Redesigning a nanobody against 5-carboxymethyl-2-hydroxymuconate Delta-isomerase

The target was 5-carboxymethyl-2-hydroxymuconate Delta-isomerase from Comamonadaceae.

Target sequence: MPHLTIEISANLESRVASGDLLSVAHQALLLSGVFDGPDVKSRVVPRNQFRIGASGVSEGFVHASLELLAGRTEVVRQQLSQAVVAALMAGLPRGMGFPVQISCDVREMSRECYSKAIYIE

Starting nanobody, numbered sequentially along the chain: DVQLVESGGGLVQAGGSLRLSCAASGFTISSVYDYWGRQAPGKGREWVSGINGDGSYTAYASSVKGRFTISRDNAKNTLYLQMNNLKPEDTALYYCVKVVIRPLPEPGGIEVNVYWGQGTQVTVSS

All structures and outcomes here were computed, and none was confirmed by experiment.

The first variant combined Y35M, N52H and T58S. The binder's Tyr35 had grazed target Ala90, while its Asn52 and Thr58 had brushed target Leu31. The replacements were predicted to weaken binding greatly relative to the reference, meaning the best design so far, here the starting nanobody. No reliable binding arrangement emerged, and no single replacement could be blamed.

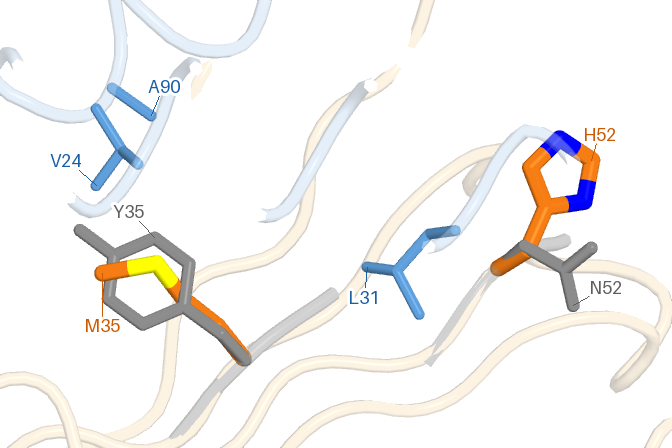
N52H and Y35M, overlaid on the reference's pose near target Val24, Leu31 and Ala90, with old side chains gray, new ones orange and target residues blue. Only one of the repeated predictions is pictured each time, with dashes for its possible hydrogen bonds; the text follows the consensus of the predictions, so the two can differ.

Next came V32F, I110V and V114A. In CDR1, Val32 had grazed target Ala86; in CDR3, Ile110 had rested on target Gln82 and Val85, and Val114 on target Met89 and Ala90. This variant's predicted binding fell far short of the reference. It could not be placed on the target with confidence, leaving the cause open.

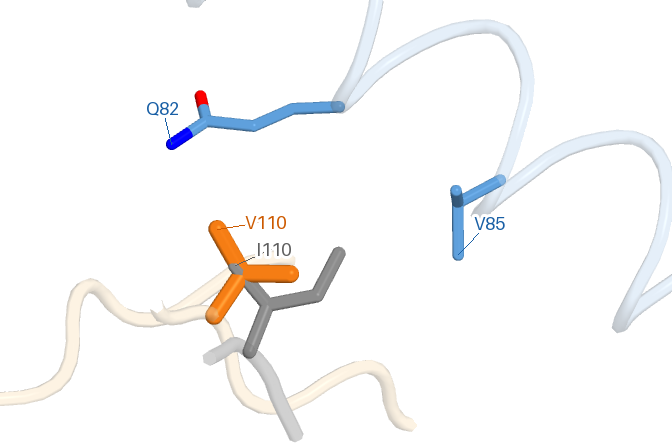
I110V, one of the three replacements, with target Gln82 and Val85.

I110V was then tried alone, removing one carbon from the side chain lying against target Gln82 and Val85. In the model, this disfavored binding. Valine still reached Gln82 but lost Val85, and although binder Tyr35 gained target Val24, the result suggested that covering Val85 mattered.

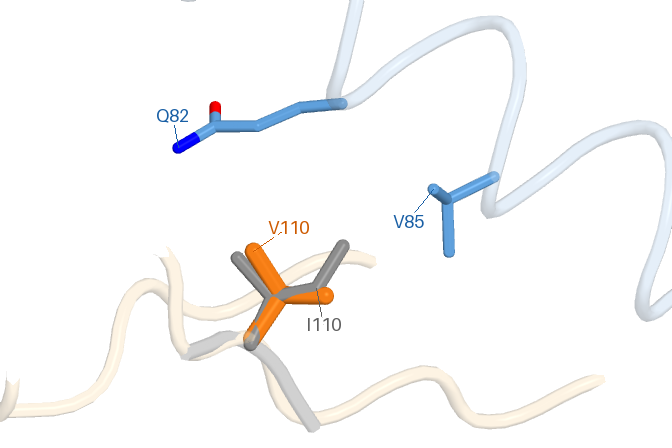
I110V alone, with target Gln82 and Val85.

Y35S swapped the binder ring that had grazed target Ala90 for a small polar side chain. Predicted binding went down. Serine made no lasting contact with the target, so tyrosine's bulk may have filled space at the interface or supported its neighbors.

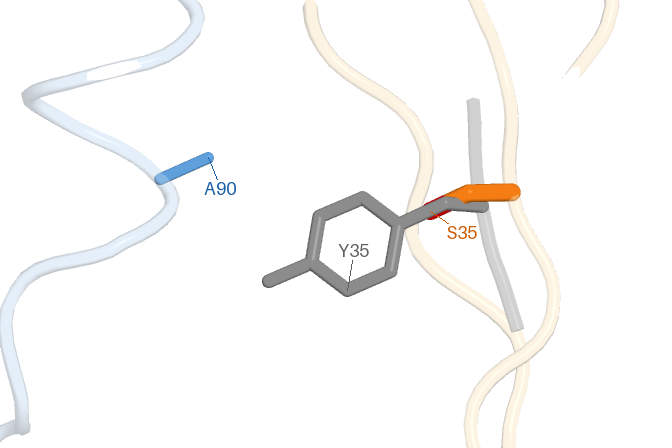
Y35S with target Ala90.

V112E put a negative charge where the binder's valine had nestled against target Ala86 and Met89. Upon this replacement, the complex was expected to form far less readily. No dependable pose was found, plausibly because glutamate would have to shed water on a nonpolar surface that offered its charge no partner.

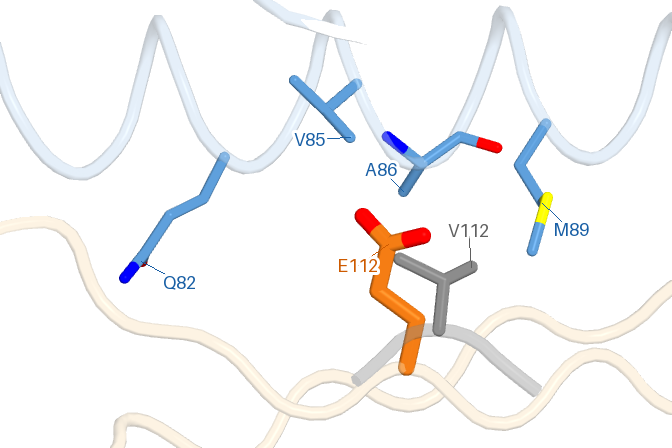
V112E with target Gln82, Val85, Ala86 and Met89.

G50F added an aromatic ring in CDR2, where glycine had only skimmed target Leu31. Carrying it, the modelled complex appeared far less stable than the reference. The binder's placement became uncertain, perhaps because the ring did not fit the space beside glycine.

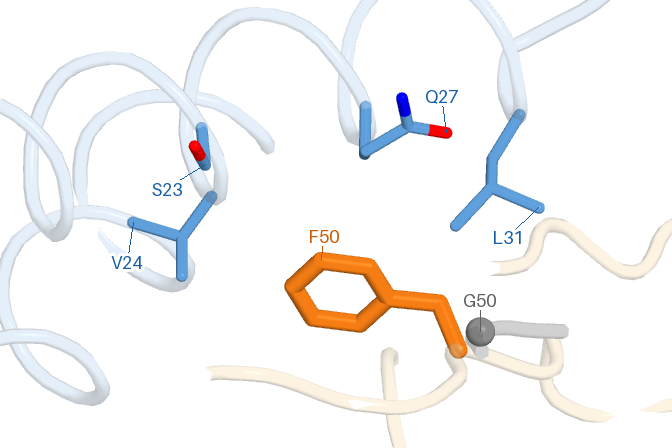
G50F with target Ser23, Val24, Gln27 and Leu31.

G50Y placed a hydroxyl-bearing ring at the same spot beside target Leu31. It was predicted to weaken binding sharply. Again no trustworthy pose emerged, and the similar result for both rings pointed to bulk as the likely problem.

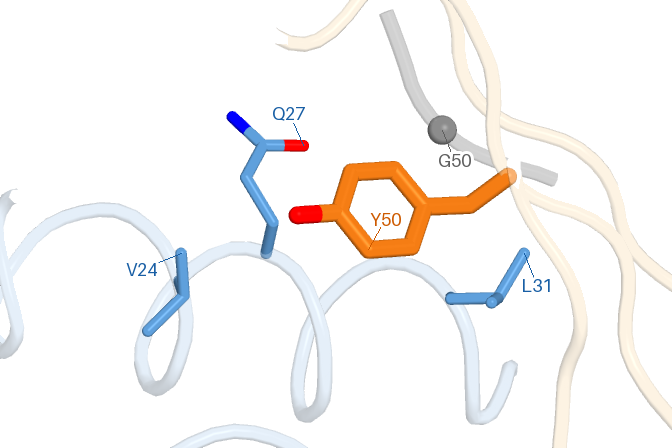
G50Y with target Val24, Gln27 and Leu31.

Another variant joined V32I, V99I and G109L. Binder Val32 had brushed target Ala86, binder Val99 had sat firmly against it, and binder Gly109 had made no regular contact. Predicted binding outperformed the reference, so this variant took its place, carrying all three replacements forward. Ile99 spanned target Ala86 and Ala90, Ile32 lightly met target Ala83 and Ala86, and Leu109 found no consistent partner. Binder Tyr33 and Tyr35 also gained target Ala28 and Val24, respectively. The isoleucines may have better filled the space above the alanine-rich helix, though no replacement was tested alone.

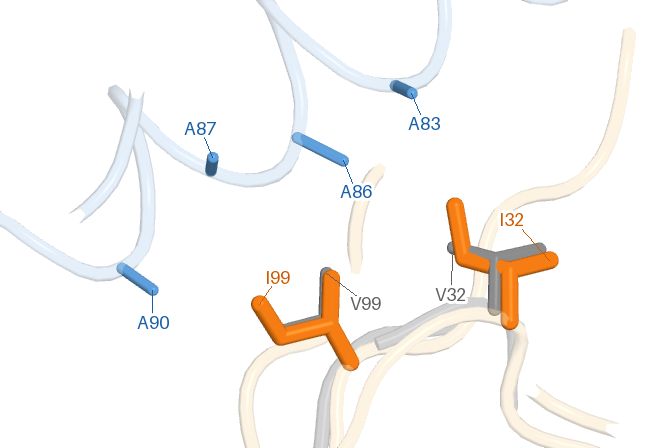
V99I and V32I with target Ala83, Ala86, Ala87 and Ala90.

V114A shortened the binder side chain bridging target Met89 and Ala90. This change within the binding region disfavored binding in the prediction. Alanine kept only Ala90, and binder Tyr35 slipped off target Val24. A methyl group was probably too small to cover this hydrophobic patch.

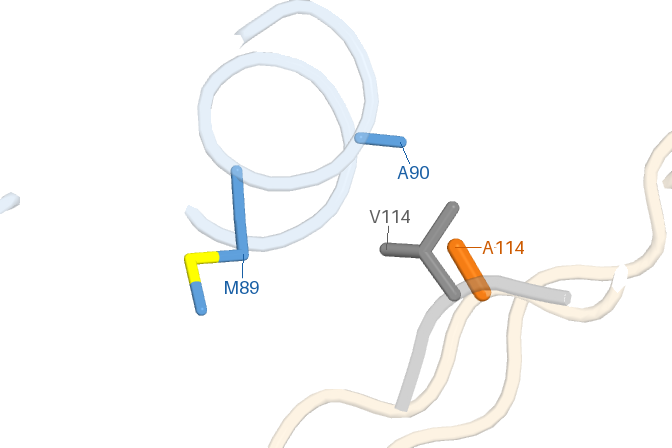
V114A with target Met89 and Ala90.

I29E introduced a charge at a CDR1 position without any persistent target contact. Predicted binding stayed about level, and the reference was kept. Glutamate also stayed clear of the target, while binder Ile32 settled onto target Ala83. The charge was presumably tolerated because it lay outside the interface.

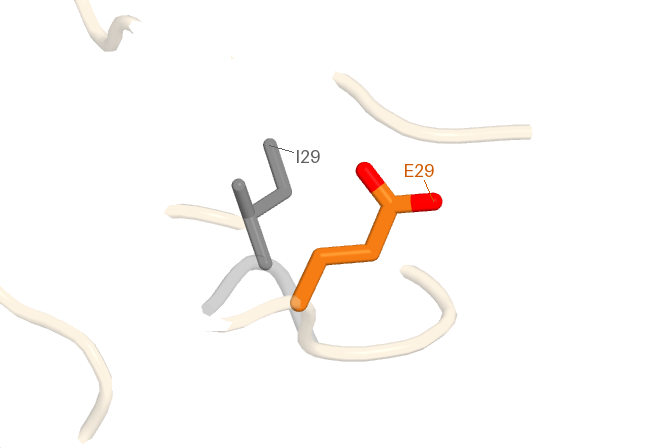
I29E, with no target residue near enough to draw.

Y33W, N52F and Y57V came together. Binder Tyr33 had hydrogen-bonded to the backbone of target Val24 and leaned on Ala28, Leu31 and Ala87. Binder Asn52 had grazed target Leu31, and binder Tyr57 had covered target Leu31 and Gly33. With these replacements, the complex was predicted to form far less readily. Trp33 kept the packing without the hydrogen bond and Phe52 pressed on Leu31, but Val57 only skimmed target Leu31, Ser32 and Gly33. Losing the Tyr57 ring or crowding by the new rings could have been responsible.

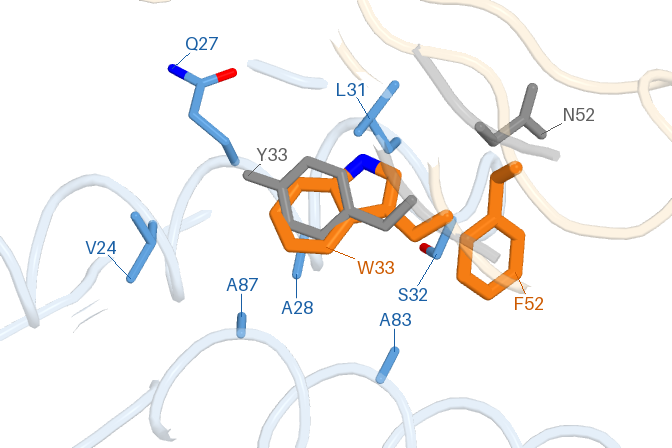
Y33W and N52F with target residues including Val24, Ala28, Leu31 and Ala87.

I99L, I110A and V112I redistributed bulk within CDR3. Ile99 had contacted target Ala86 and Ala90, Ile110 target Gln82 and Val85, and Val112 target Ala86 and Met89. The modelled complex appeared about as stable as the reference, which was retained. Leu99 lay on target Ala86 and Ala87, and several CDR1 contacts shifted. Ala110 hardly reached Gln82, but Ile112 now covered Gln82, Val85 and Ala86, possibly taking over the role of Ile110.

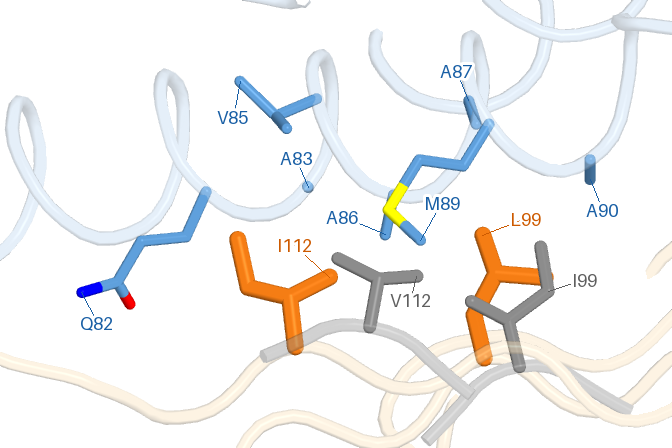
V112I and I99L with target residues including Gln82, Val85, Ala86 and Ala87.

Y33F removed the hydroxyl from the binder tyrosine that had hydrogen-bonded to the backbone of target Val24 and rested against Ala28, Leu31 and Ala87. It was predicted to strengthen binding and joined the reference. Phenylalanine preserved the packing, while binder Ile32 gained target Ala83 and binder Trp116 gained target Arg94. In this nonpolar site, the hydrogen bond may not have repaid the cost of burying a hydroxyl.

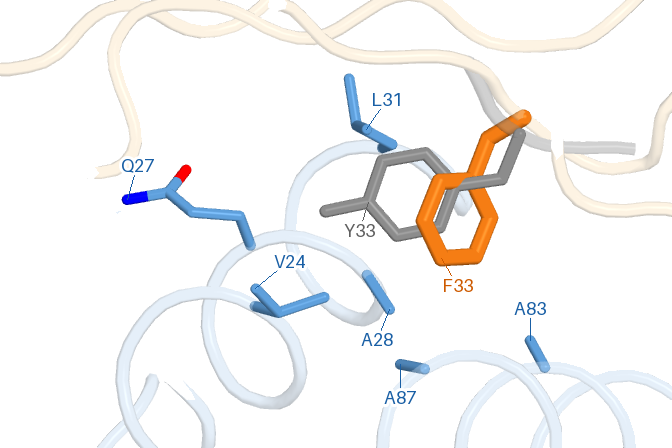
Y33F with target residues including Val24, Ala28, Leu31 and Ala87.

F33L exchanged that ring, seated against target Ala28, Leu31 and Ala87, for a branched aliphatic chain. The variant's computed binding roughly paralleled the reference, so Phe33 stayed. Leucine held Ala28 and Leu31 but not Ala87; binder Ile32 lost target Ala83, and binder Tyr57 gained target Ser32. Hydrophobic character seemed to matter more here than aromaticity.

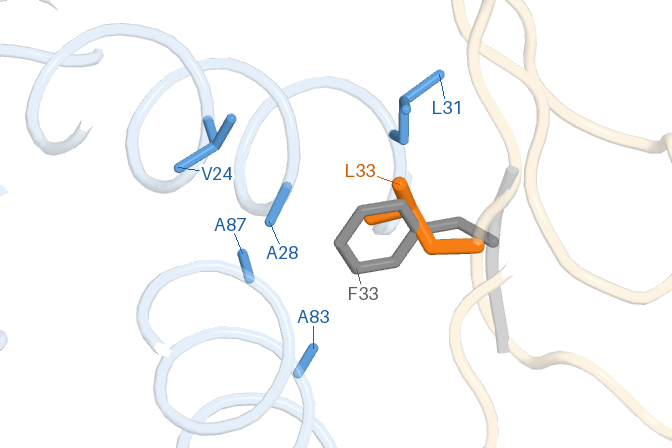
F33L with target residues including Ala28, Leu31 and Ala87.

V114I lengthened the binder side chain on target Met89 and Ala90. The replacement favored binding in the model and became part of the reference. Isoleucine kept both partners. Elsewhere, binder Phe33 and Tyr35 gained target Gln27 and binder Trp47 formed a backbone hydrogen bond with target Asp20, while binder Ala59 left target Leu31. Given the loss with alanine, fuller coverage at position 114 probably helped seat the whole binder.

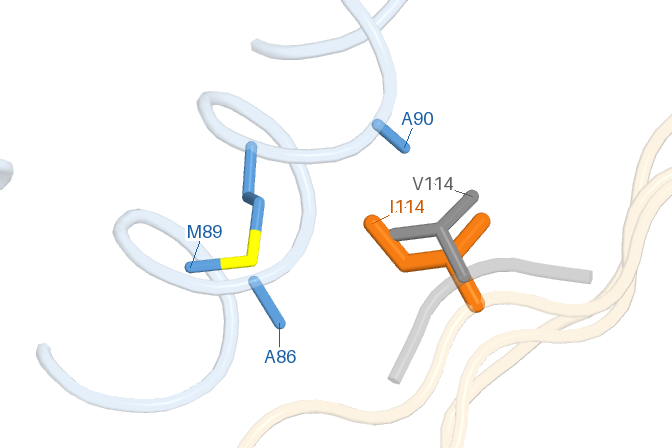
V114I with target Ala86, Met89 and Ala90.

G50I, N52I and Y57A reworked CDR2. Gly50 had skimmed target Gln27 and Leu31, Asn52 had grazed Leu31, and Tyr57 had lain over target Leu31 and Gly33. Predicted binding went down steeply. Both new isoleucines and binder Ala59 met Leu31, and Ile50 also met Gln27. However, Ala57 scarcely reached Leu31, binder Phe33 lost Gln27 and Leu31, and binder Tyr35 lost Gln27. The added bulk may have displaced the CDR1 rings, although removing Tyr57 could also explain the drop.

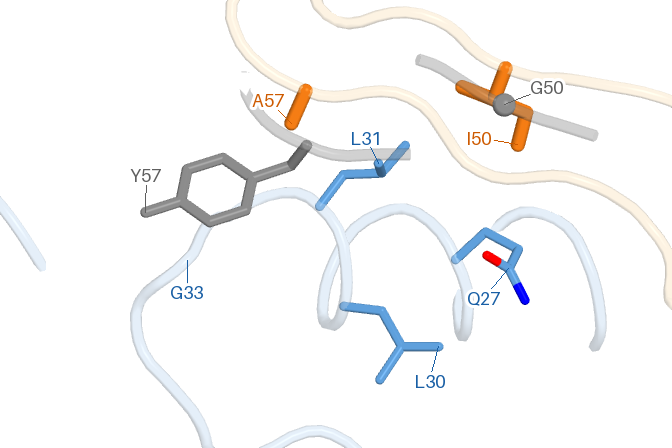
G50I and Y57A with target Gln27, Leu30, Leu31 and Gly33.

G50A, I51T and I99W were tried together. Binder Gly50 had brushed target Gln27 and Leu31, binder Ile51 had grazed Leu31, and binder Ile99 had sat on target Ala86 and Ala90. The complex was expected to form far less readily than the reference. No convincing pose remained to explain why. Tryptophan or even alanine may have crowded the interface, or threonine may have unsettled CDR2.

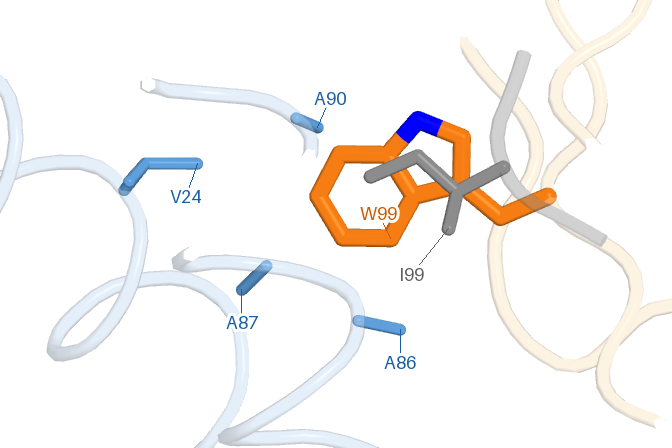
I99W with target Val24, Ala86, Ala87 and Ala90.

The best design overall carried V32I, Y33F, V99I, G109L and V114I. Its interface was modelled with confidence, and its predicted binding was far better than that of the starting nanobody.

Final sequence: DVQLVESGGGLVQAGGSLRLSCAASGFTISSIFDYWGRQAPGKGREWVSGINGDGSYTAYASSVKGRFTISRDNAKNTLYLQMNNLKPEDTALYYCVKIVIRPLPEPGLIEVNIYWGQGTQVTVSS

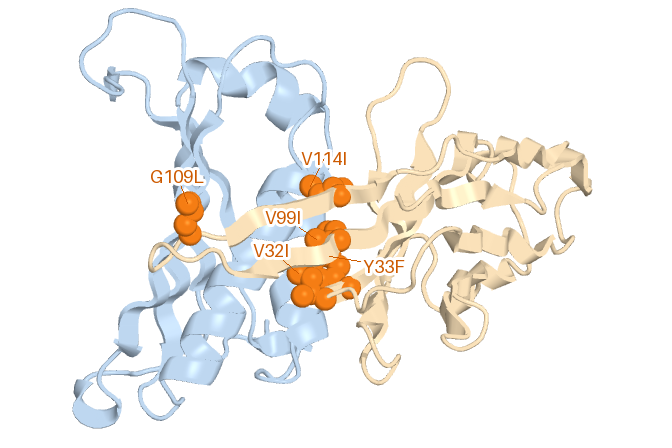
The final complex, with the target pale blue, the binder pale orange and side chains that differ from the start as orange spheres.

Against this target, the predictions favored closely fitted hydrophobic side chains on two helical stretches. Along target Gln82 to Ala90, binder positions 32, 99, 101, 110, 112 and 114 carried the interface with branched aliphatic residues. Isoleucine was the best residue tried at 114, and shortening 110 was tolerated only in a variant where 112 covered target Val85. Along target Asp20 to Leu31, the predictions favored phenylalanine or leucine at binder position 33 and tyrosine at 35, alongside the unvaried framework Trp47. They also favored keeping binder Gly50 and, less certainly, Asn52 and Tyr57, which changed only in combinations. They argued against bulk at binder position 50, a negative charge at 112 and small residues at 35 or 114.